# Tuning a helical minibinder against a ribosome hibernation factor

The target is the ribosome hibernation promoting factor of an Elusimicrobiota bacterium.

Target sequence: MQIHITARRIELTPPLADYARKKLERIARHFEIVLRAQVILAVEKHRHSAEVVVHAQGHHDFRAREVAGDLYAAIDLAAEKLQNHLAREKDRRVRGRRGGKTPDRAAAAAPVEPKEPTISRISRVTPRTLSIAQAARALDETELGFLLFLGPDDAPRVIYRRQDGTYGLLEPNL

Starting minibinder, 72 residues: SLLERMRRLAQETIDENAGRAPERARYLRRKLARATDGNEMLAYGFQMIQAVHGDPEAALMAFFRRIVPILQ

Predicted complex (target, then binder):
């Protein structure tokens, strides 16, 4: 996917450009309707703005603009707003299609016990035990660029994304 | 608690580096305040190091060494 980044009245440093690019690439991976993206960064006095424009399938453009105290924050806020727009569009398209029948029609009339919790986030107290391949996949599923895990030897490790797009691995010393 | 120690380490790391990038530190403090997951908390400390060091690998290893005792 092509991502075009424009900076106005500021220097587009490699770290800043890389941050914006990685953020948009992650969104595109989650929302396959995204074809192209543009990021416009600007600073006016104390106001740091990021505007993200996405061209999606079906000739739809999605826009999000945010202002914050720094450009990294502005990028994050704009990306979050864009993700919400894309998520609503994806949900609208899914709801417009019949996803087959429900084989659990007898359970479709779920009892009037709406207290079944919807788990929207799982907080881990201790790290999971993972292989390096599993850890890399888990790292790629988040936007954090950092994952603490336990290796097969039960020793803590961190896998992270380096600025060049490769993985880094921190292991216990010998 | 484990989460409290992870949050404290992340906060200390952000504060120790804040002078080099005060706006980035402000942003990461805000994200850390809302974090409820230990990996997420530590990630914000990690991101602060990556933001302020041109060659971050030694600083990242030092950060990792501070994580290890928290887990034990």
């Amino acid at each position: 996917m092509q991502i075009h980044i424009t900076a106005r009245r500021i220097e587009l440093t490699p770290p800043l450009a890389d941050y914006a690019r990685k953020k948009l690439e992650r969104i595109a991976r989650h929302f396959e309707i995204v074809l192209r993206a543009q990021v416009i960064l600007a600073v006016e006095k104390h106001r740091h703005s990021a505007e993200v424009v996405v061209h999606a399938q079906g000739h739809h453009d999605f826009r999000a603009r945010e202002v914050a105290g720094d450009l990294y924050a502005a990028i994050d806020l704009a990306a979050e707003k864009l993700q919400n727009h894309l998520a609503r569009e994806k949900d609208r398209r899914v709801r417009g299609r019949r996803g087959g029948k429900t084989p659990d029609r007898a359970a479709a009339a779920a009892p009037v016990e709406p207290k079944e919790p919807t788990i929207s986030r799982i907080s881990r107290v201790t790290p999971r035990t993972l292989s390096i391949a599993q850890a890399a996949r888990a790292l790629d599923e988040t936007e954090l660029g950092f994952l603490l895990f336990l290796g097969p030897d039960d020793a803590p490790r961190v896998i992270y994304r380096r600025q060049d797009g490769t993985y880094g691995l921190l292991e216990p010393n010998l | 608690s484990l989460l409290e120690r992870m949050r404290r380490l992340a906060q200390e790391t952000i504060d120790e580096n804040a002078g080099r990038a005060p706006e980035r530190a402000r942003y990461l403090r805000r994200k850390l305040a809302r974090a409820t997951d230990g990996n997420e908390m530590l990630a914000y400390g990690f991101q602060m190091i990556q933001a302020v060091h041109g060659d971050p690998e030694a600083a990242l290893m030092a950060f990792f060494r501070r994580i290890v005792p928290i887990l034990q």

The site centres on a hydrophobic surface of the target that includes Leu144, Phe146, Leu148, Pro156 and Tyr160. The binder covers it with its third and fourth helices, adding hydrogen bonds to the target's backbone and a salt bridge to its Arg162. The binder's first helix meets target Val125, and its second rests near target Tyr72, Ala73 and Asp76.

All structures and binding outcomes here are computed predictions, not measurements. Each mutant is made from the best design so far, the working design, and compared with it.

## 1. Aspartate in place of Glu23

This substitution in the binder's second helix is predicted to make the interface neither stronger nor weaker. Glu23 only grazes target Gly69 and Asp70, and the shorter aspartate grazes Asp70 alone. Binder Tyr27 also stops resting against target Asp76. Shortening such a marginal side chain seems to matter little, and the working design keeps Glu23.

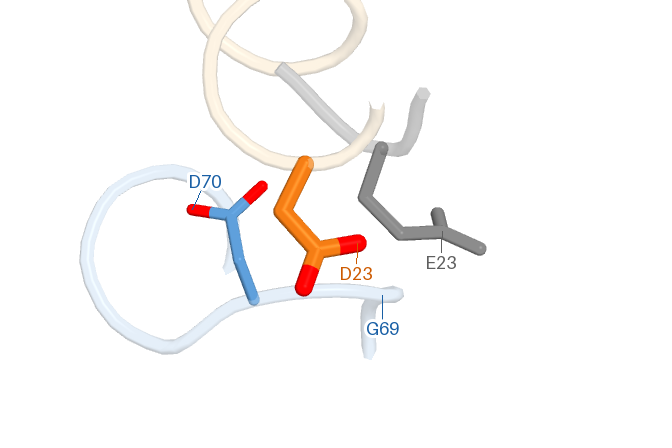
Aspartate in place of Glu23 near target Gly69 and Asp70, with the old side chain gray, the new one orange and target residues blue. Throughout, dashed lines are the polar contacts of just the one model drawn; the description keeps to bonds found in a majority of the models.

## 2. Glutamate in place of Leu3

Glutamate here seems to diminish predicted affinity. Leu3, in the first helix, makes only glancing contact with target Arg124, and the mutant cannot be placed reliably. An acid near an arginine looks attractive, so the contacts do not explain the loss. Perhaps leucine supports the binder's own fold. Leu3 stays.

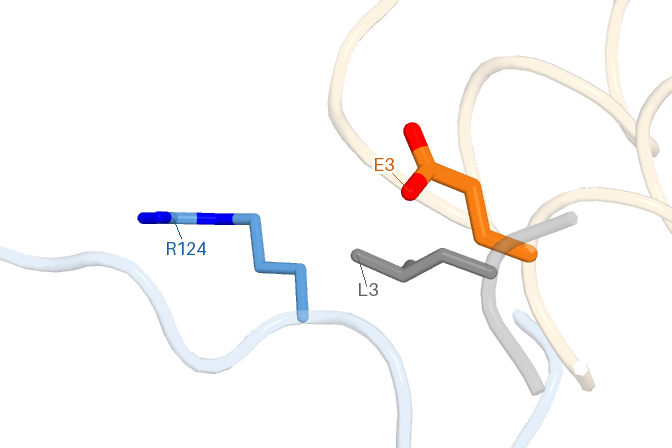
Glutamate in place of Leu3, beside target Arg124.

## 3. Threonine in place of Ala43

This substitution appears detrimental to modelled binding. Ala43, in the third helix, nestles against target Leu144 and Phe146, whereas the mutant has no dependable bound arrangement. Threonine's branched, partly polar side chain may crowd a space suited to a methyl group. The working design keeps alanine.

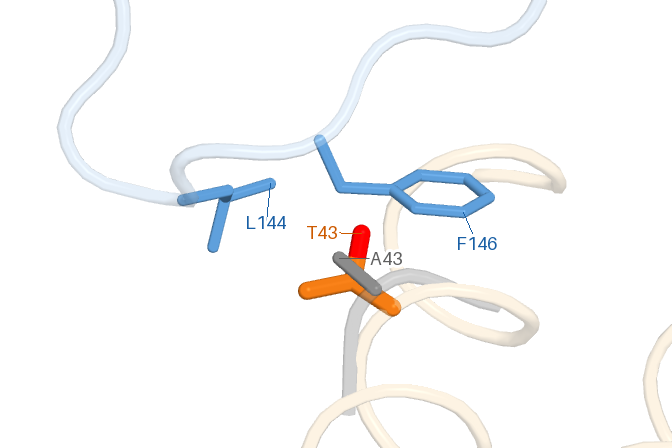
Threonine in place of Ala43, with target Leu144 and Phe146.

## 4. Tyrosine in place of Glu57

With tyrosine here, the interface is predicted to become far weaker. Glu57, in the fourth helix, forms the salt bridge with target Arg162. The mutant's placement is uncertain, but a bulky, neutral ring cannot supply that charge pairing, which may account for the loss. Glu57 stays.

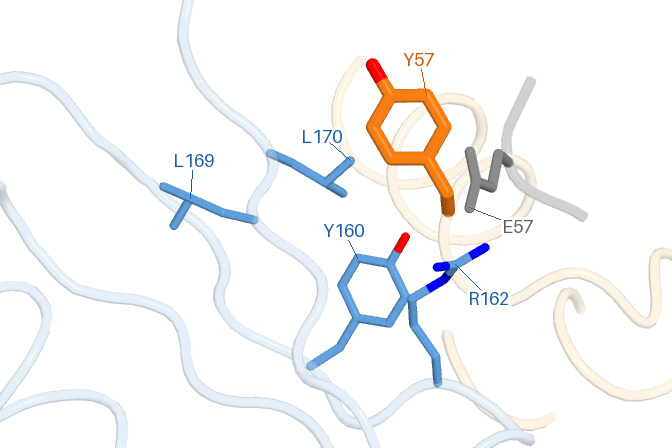
Tyrosine in place of Glu57, overlaid on the earlier pose near target Tyr160, Arg162 and Leu170.

## 5. Arginine in place of Glu57

Arginine at the same position seems to diminish computed affinity sharply. No trustworthy pose emerges, though the substitution would put a positive charge opposite target Arg162, plausibly turning attraction into repulsion. The working design again keeps glutamate.

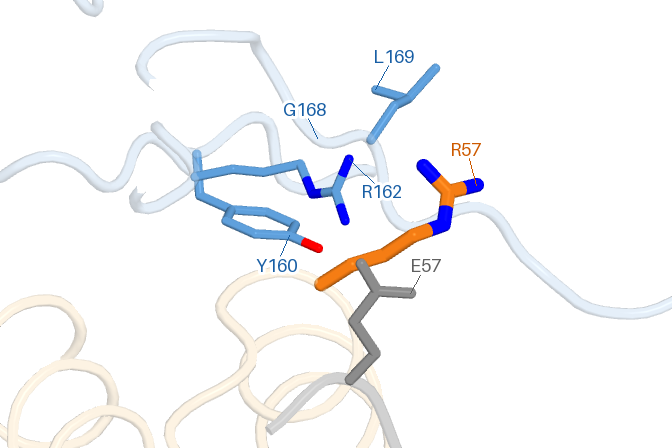
Arginine in place of Glu57, overlaid on the earlier pose near target Tyr160, Arg162 and Leu169.

## 6. Histidine in place of Leu42, lysine in place of Arg65

The pair appears highly detrimental to predicted binding. Leu42, in the third helix, lies against target Phe146, while Arg65, in the fourth, merely brushes target Asn173. The mutant has no reliable pose. Putting a polar ring into a hydrophobic contact is the likelier cause, but neither substitution is tested alone. Both are dropped.

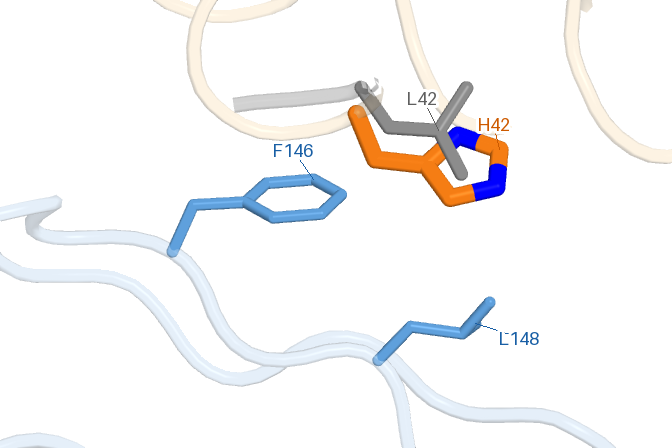
Histidine in place of Leu42, overlaid on the earlier pose with target Phe146 and Leu148.

## 7. Histidine in place of Arg65

Under this substitution, the modelled interface stays about as strong. The faint contact with target Asn173 disappears, and histidine finds no lasting partner, suggesting that this position contributes little directly. The working design retains Arg65.

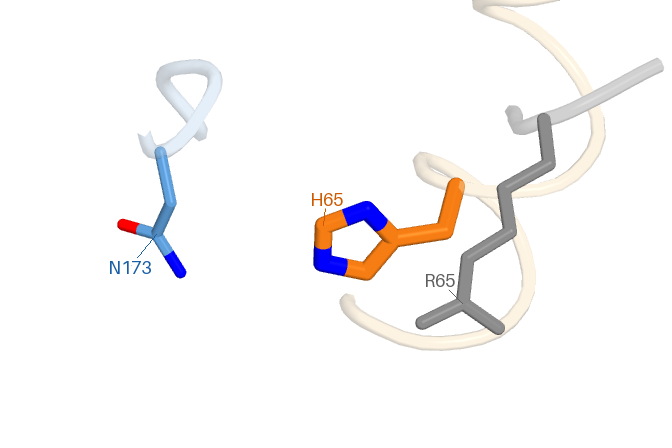
Histidine in place of Arg65, near target Asn173.

## 8. Threonine in place of Glu23, arginine in place of Gln50

Together these seem to enhance predicted affinity. Thr23 has no persistent target contact, and Arg50, in the third helix, keeps the hydrogen bond that glutamine makes to the backbone of target Arg161. Binder Tyr27 loses its contact with target Ala73.

These contacts do not explain the gain. Removing an acid and adding a base may suit the neighbourhood of target Asp70, but the credit cannot be divided. Both substitutions enter the working design.

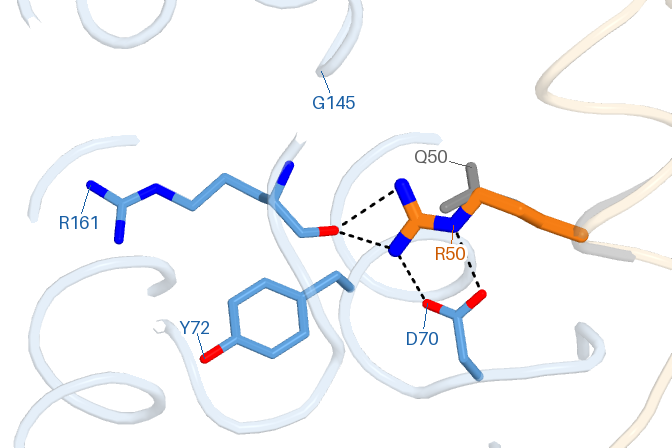
Arginine in place of Gln50, with the old binder overlaid on the new pose near target Asp70, Tyr72, Gly145 and Arg161.

## 9. Arginine in place of Lys31

This exchange in the second helix appears detrimental to computed binding. Lys31 has no regular partner on the target at this stage, and arginine just reaches target Glu80. With the charge conserved, the contacts offer no clear reason for the decline. Lys31 stays.

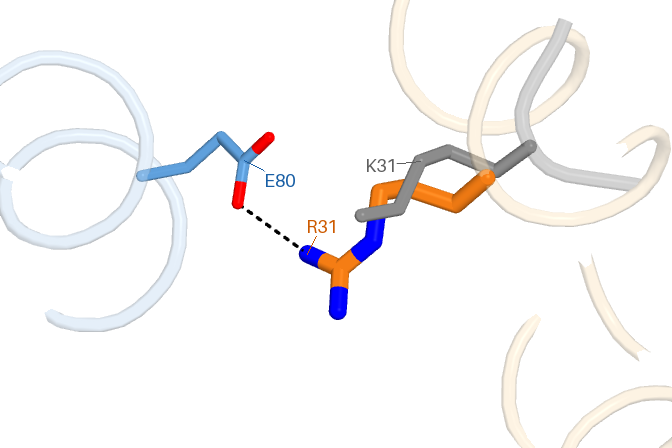
Arginine in place of Lys31, near target Glu80.

## 10. Serine in place of Asn39, arginine in place of Ala51

With these two third-helix substitutions, the interface is expected to become far weaker. Asn39 hydrogen-bonds to the backbone of target Phe146 and Leu148 and sits against Phe146 and Leu147, while Ala51 has no stable contact. The mutant cannot be positioned with confidence. Serine may be too short to bridge those backbone groups, although the bulky arginine could also interfere. Neither is kept.

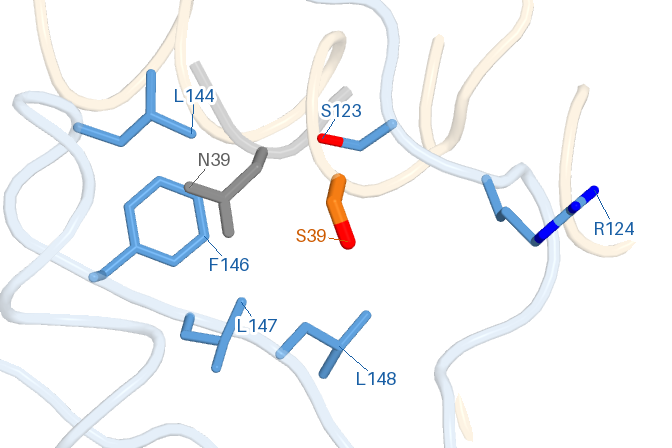
Serine in place of Asn39, among target residues including Phe146, Leu147 and Leu148.

## 11. Arginine in place of Gln47

Arginine here seems to diminish modelled affinity greatly. Gln47, in the third helix, hydrogen-bonds to the backbone of target Leu144, and the mutant's pose is unresolved. Arginine can also donate hydrogen bonds, but its length and charge probably fit this spot less well than a neutral amide does. Gln47 stays.

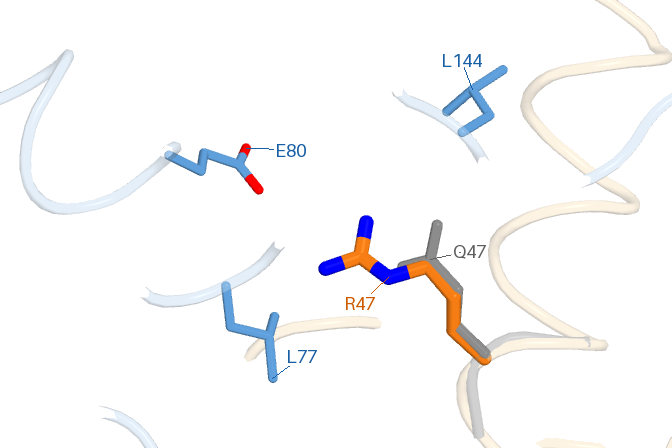
Arginine in place of Gln47, overlaid on the earlier pose with target Leu77, Glu80 and Leu144.

## 12. Serine in place of Gln47, leucine in place of Phe64

This pair appears severely detrimental to predicted binding. Phe64, in the fourth helix, is cradled by target Pro156, Arg157, Val158, Leu170, Glu171 and Pro172. Leucine would probably fill that hollow less completely, and serine may fall short of the backbone that Gln47 reaches. With two changes and no reliable pose, either could be responsible. Both are dropped.

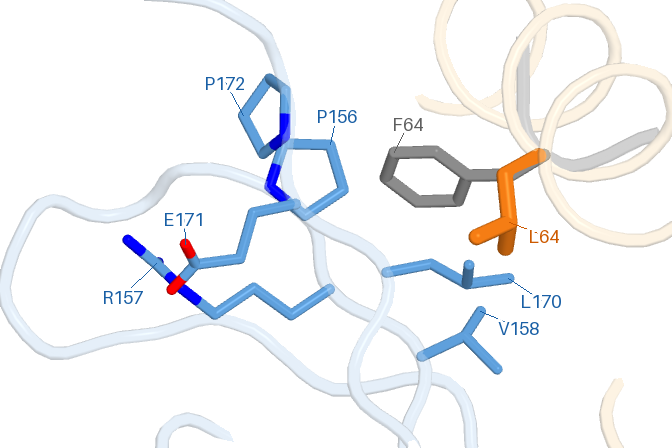
Leucine in place of Phe64, overlaid on the earlier pose between target Pro156 to Val158 and Leu170 to Pro172.

## 13. Tyrosine in place of Arg24

Under this second-helix substitution, the interface is predicted to become stronger. Arg24 touches target Tyr72 in the starting design but has no steady partner in the working design. Tyrosine settles against target Ile10, Val43, His48 and Leu71, hydrogen-bonds to His48 and makes a backbone hydrogen bond to Glu11. An aromatic ring with a polar tip seems well matched to this largely hydrophobic patch.

The pose shifts as well. Binder Ala21 and Pro22 now meet target Glu11, and binder Thr23 meets target Ile10, while binder Tyr44 leaves target Leu144. Tyr24 joins the working design.

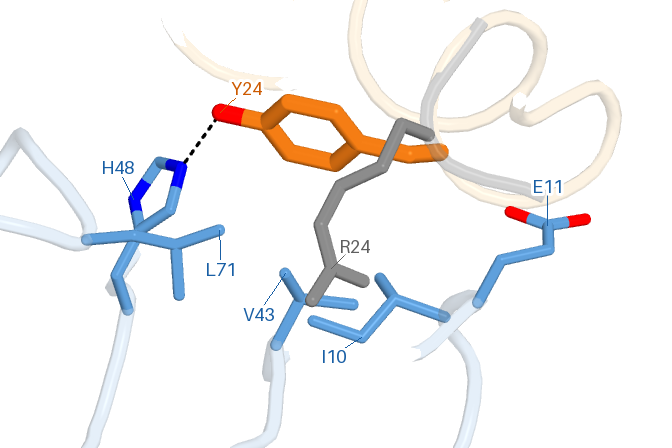
Tyrosine in place of Arg24, with the old binder overlaid on the new pose near target Ile10, Glu11, Val43, His48 and Leu71.

## 14. Lysine in place of Glu40, asparagine in place of Glu57

These substitutions seem to diminish computed affinity. Glu40, in the third helix, leans on target Leu144, which lysine only skims. Asn57 gives up the salt bridge to target Arg162, and binder Asp37 loses its hydrogen bond to the backbone of target Arg124.

Binder Asp55 takes over the pairing with Arg162 and also contacts target Gln163. That may be why the loss is milder than in the earlier Glu57 mutants, though the working design has changed since then. Neither substitution is carried forward.

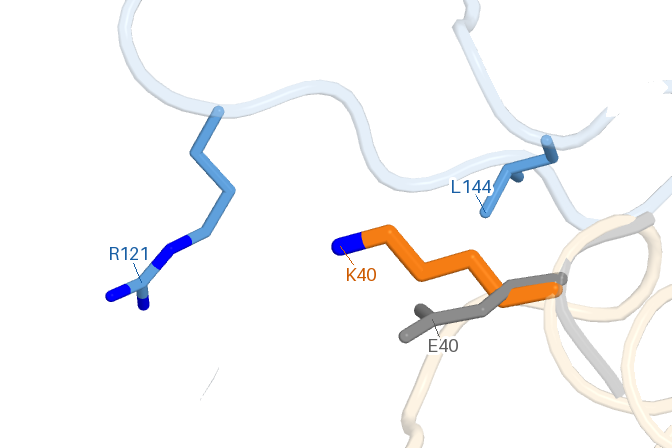
Lysine in place of Glu40, with target Arg121 and Leu144.

## 15. Arginine in place of Tyr24, serine in place of Asp37

The combination appears strongly detrimental to modelled binding. It removes the ring lodged among target Ile10, Val43, His48 and Leu71, along with the loop aspartate that bonds to the backbone of target Arg124. No convincing pose remains. Mutant 13 suggests that losing tyrosine is part of the cost, but serine's share is unknown. The working design keeps Tyr24 and Asp37.

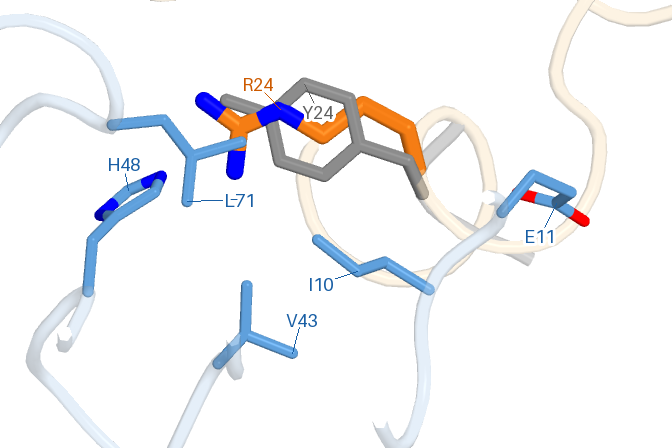
Arginine in place of Tyr24, overlaid on the earlier pose with target Ile10, Glu11, Val43, His48 and Leu71.

## The final design

The best design overall is mutant 13, which carries threonine in place of Glu23, tyrosine in place of Arg24 and arginine in place of Gln50. Its predicted binding is far better than the starting design's, and its interface is modelled with confidence.

Final sequence: SLLERMRRLAQETIDENAGRAPTYARYLRRKLARATDGNEMLAYGFQMIRAVHGDPEAALMAFFRRIVPILQ

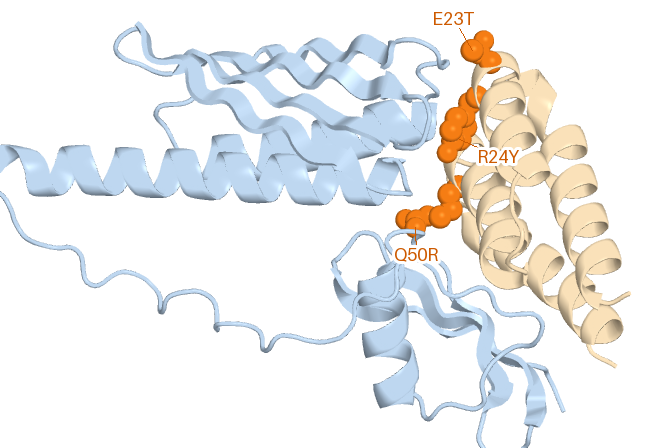
The final complex, with the target pale blue, the binder pale orange and the side chains that differ from the start as orange spheres.

## What this target wants from a binder

The predictions favor a hydrophobic centre. Binder Leu42, a small Ala43 and Phe46 gather around target Phe146, and a large aromatic side chain at position 64 lies between target Pro156 and Pro172. Binder Leu60, Ile67, Val68 and Leu71 extend that surface. Of these positions, only Ala43 is tested by a single substitution.

Around the centre, they favor well-matched polar groups: amides at binder positions 39 and 47 to bond with the target's backbone, and an acid at 57 facing target Arg162. Tyrosine at binder position 24 adds a foothold by target Ile10, Val43, His48 and Leu71. Binder Thr23 and Arg50 are favored as a pair, and in the final pose they rest on target Ile10 and Tyr72 respectively.

The predictions argue against threonine at binder position 43, arginine at 47 and losing the acid at 57. Paired substitutions also counsel caution about adding polarity at 42 or shrinking 39 and 64. Light contact does not guarantee freedom to change: positions 23 and 65 tolerate substitution, yet glutamate at 3 and arginine at 31 both lower predicted binding.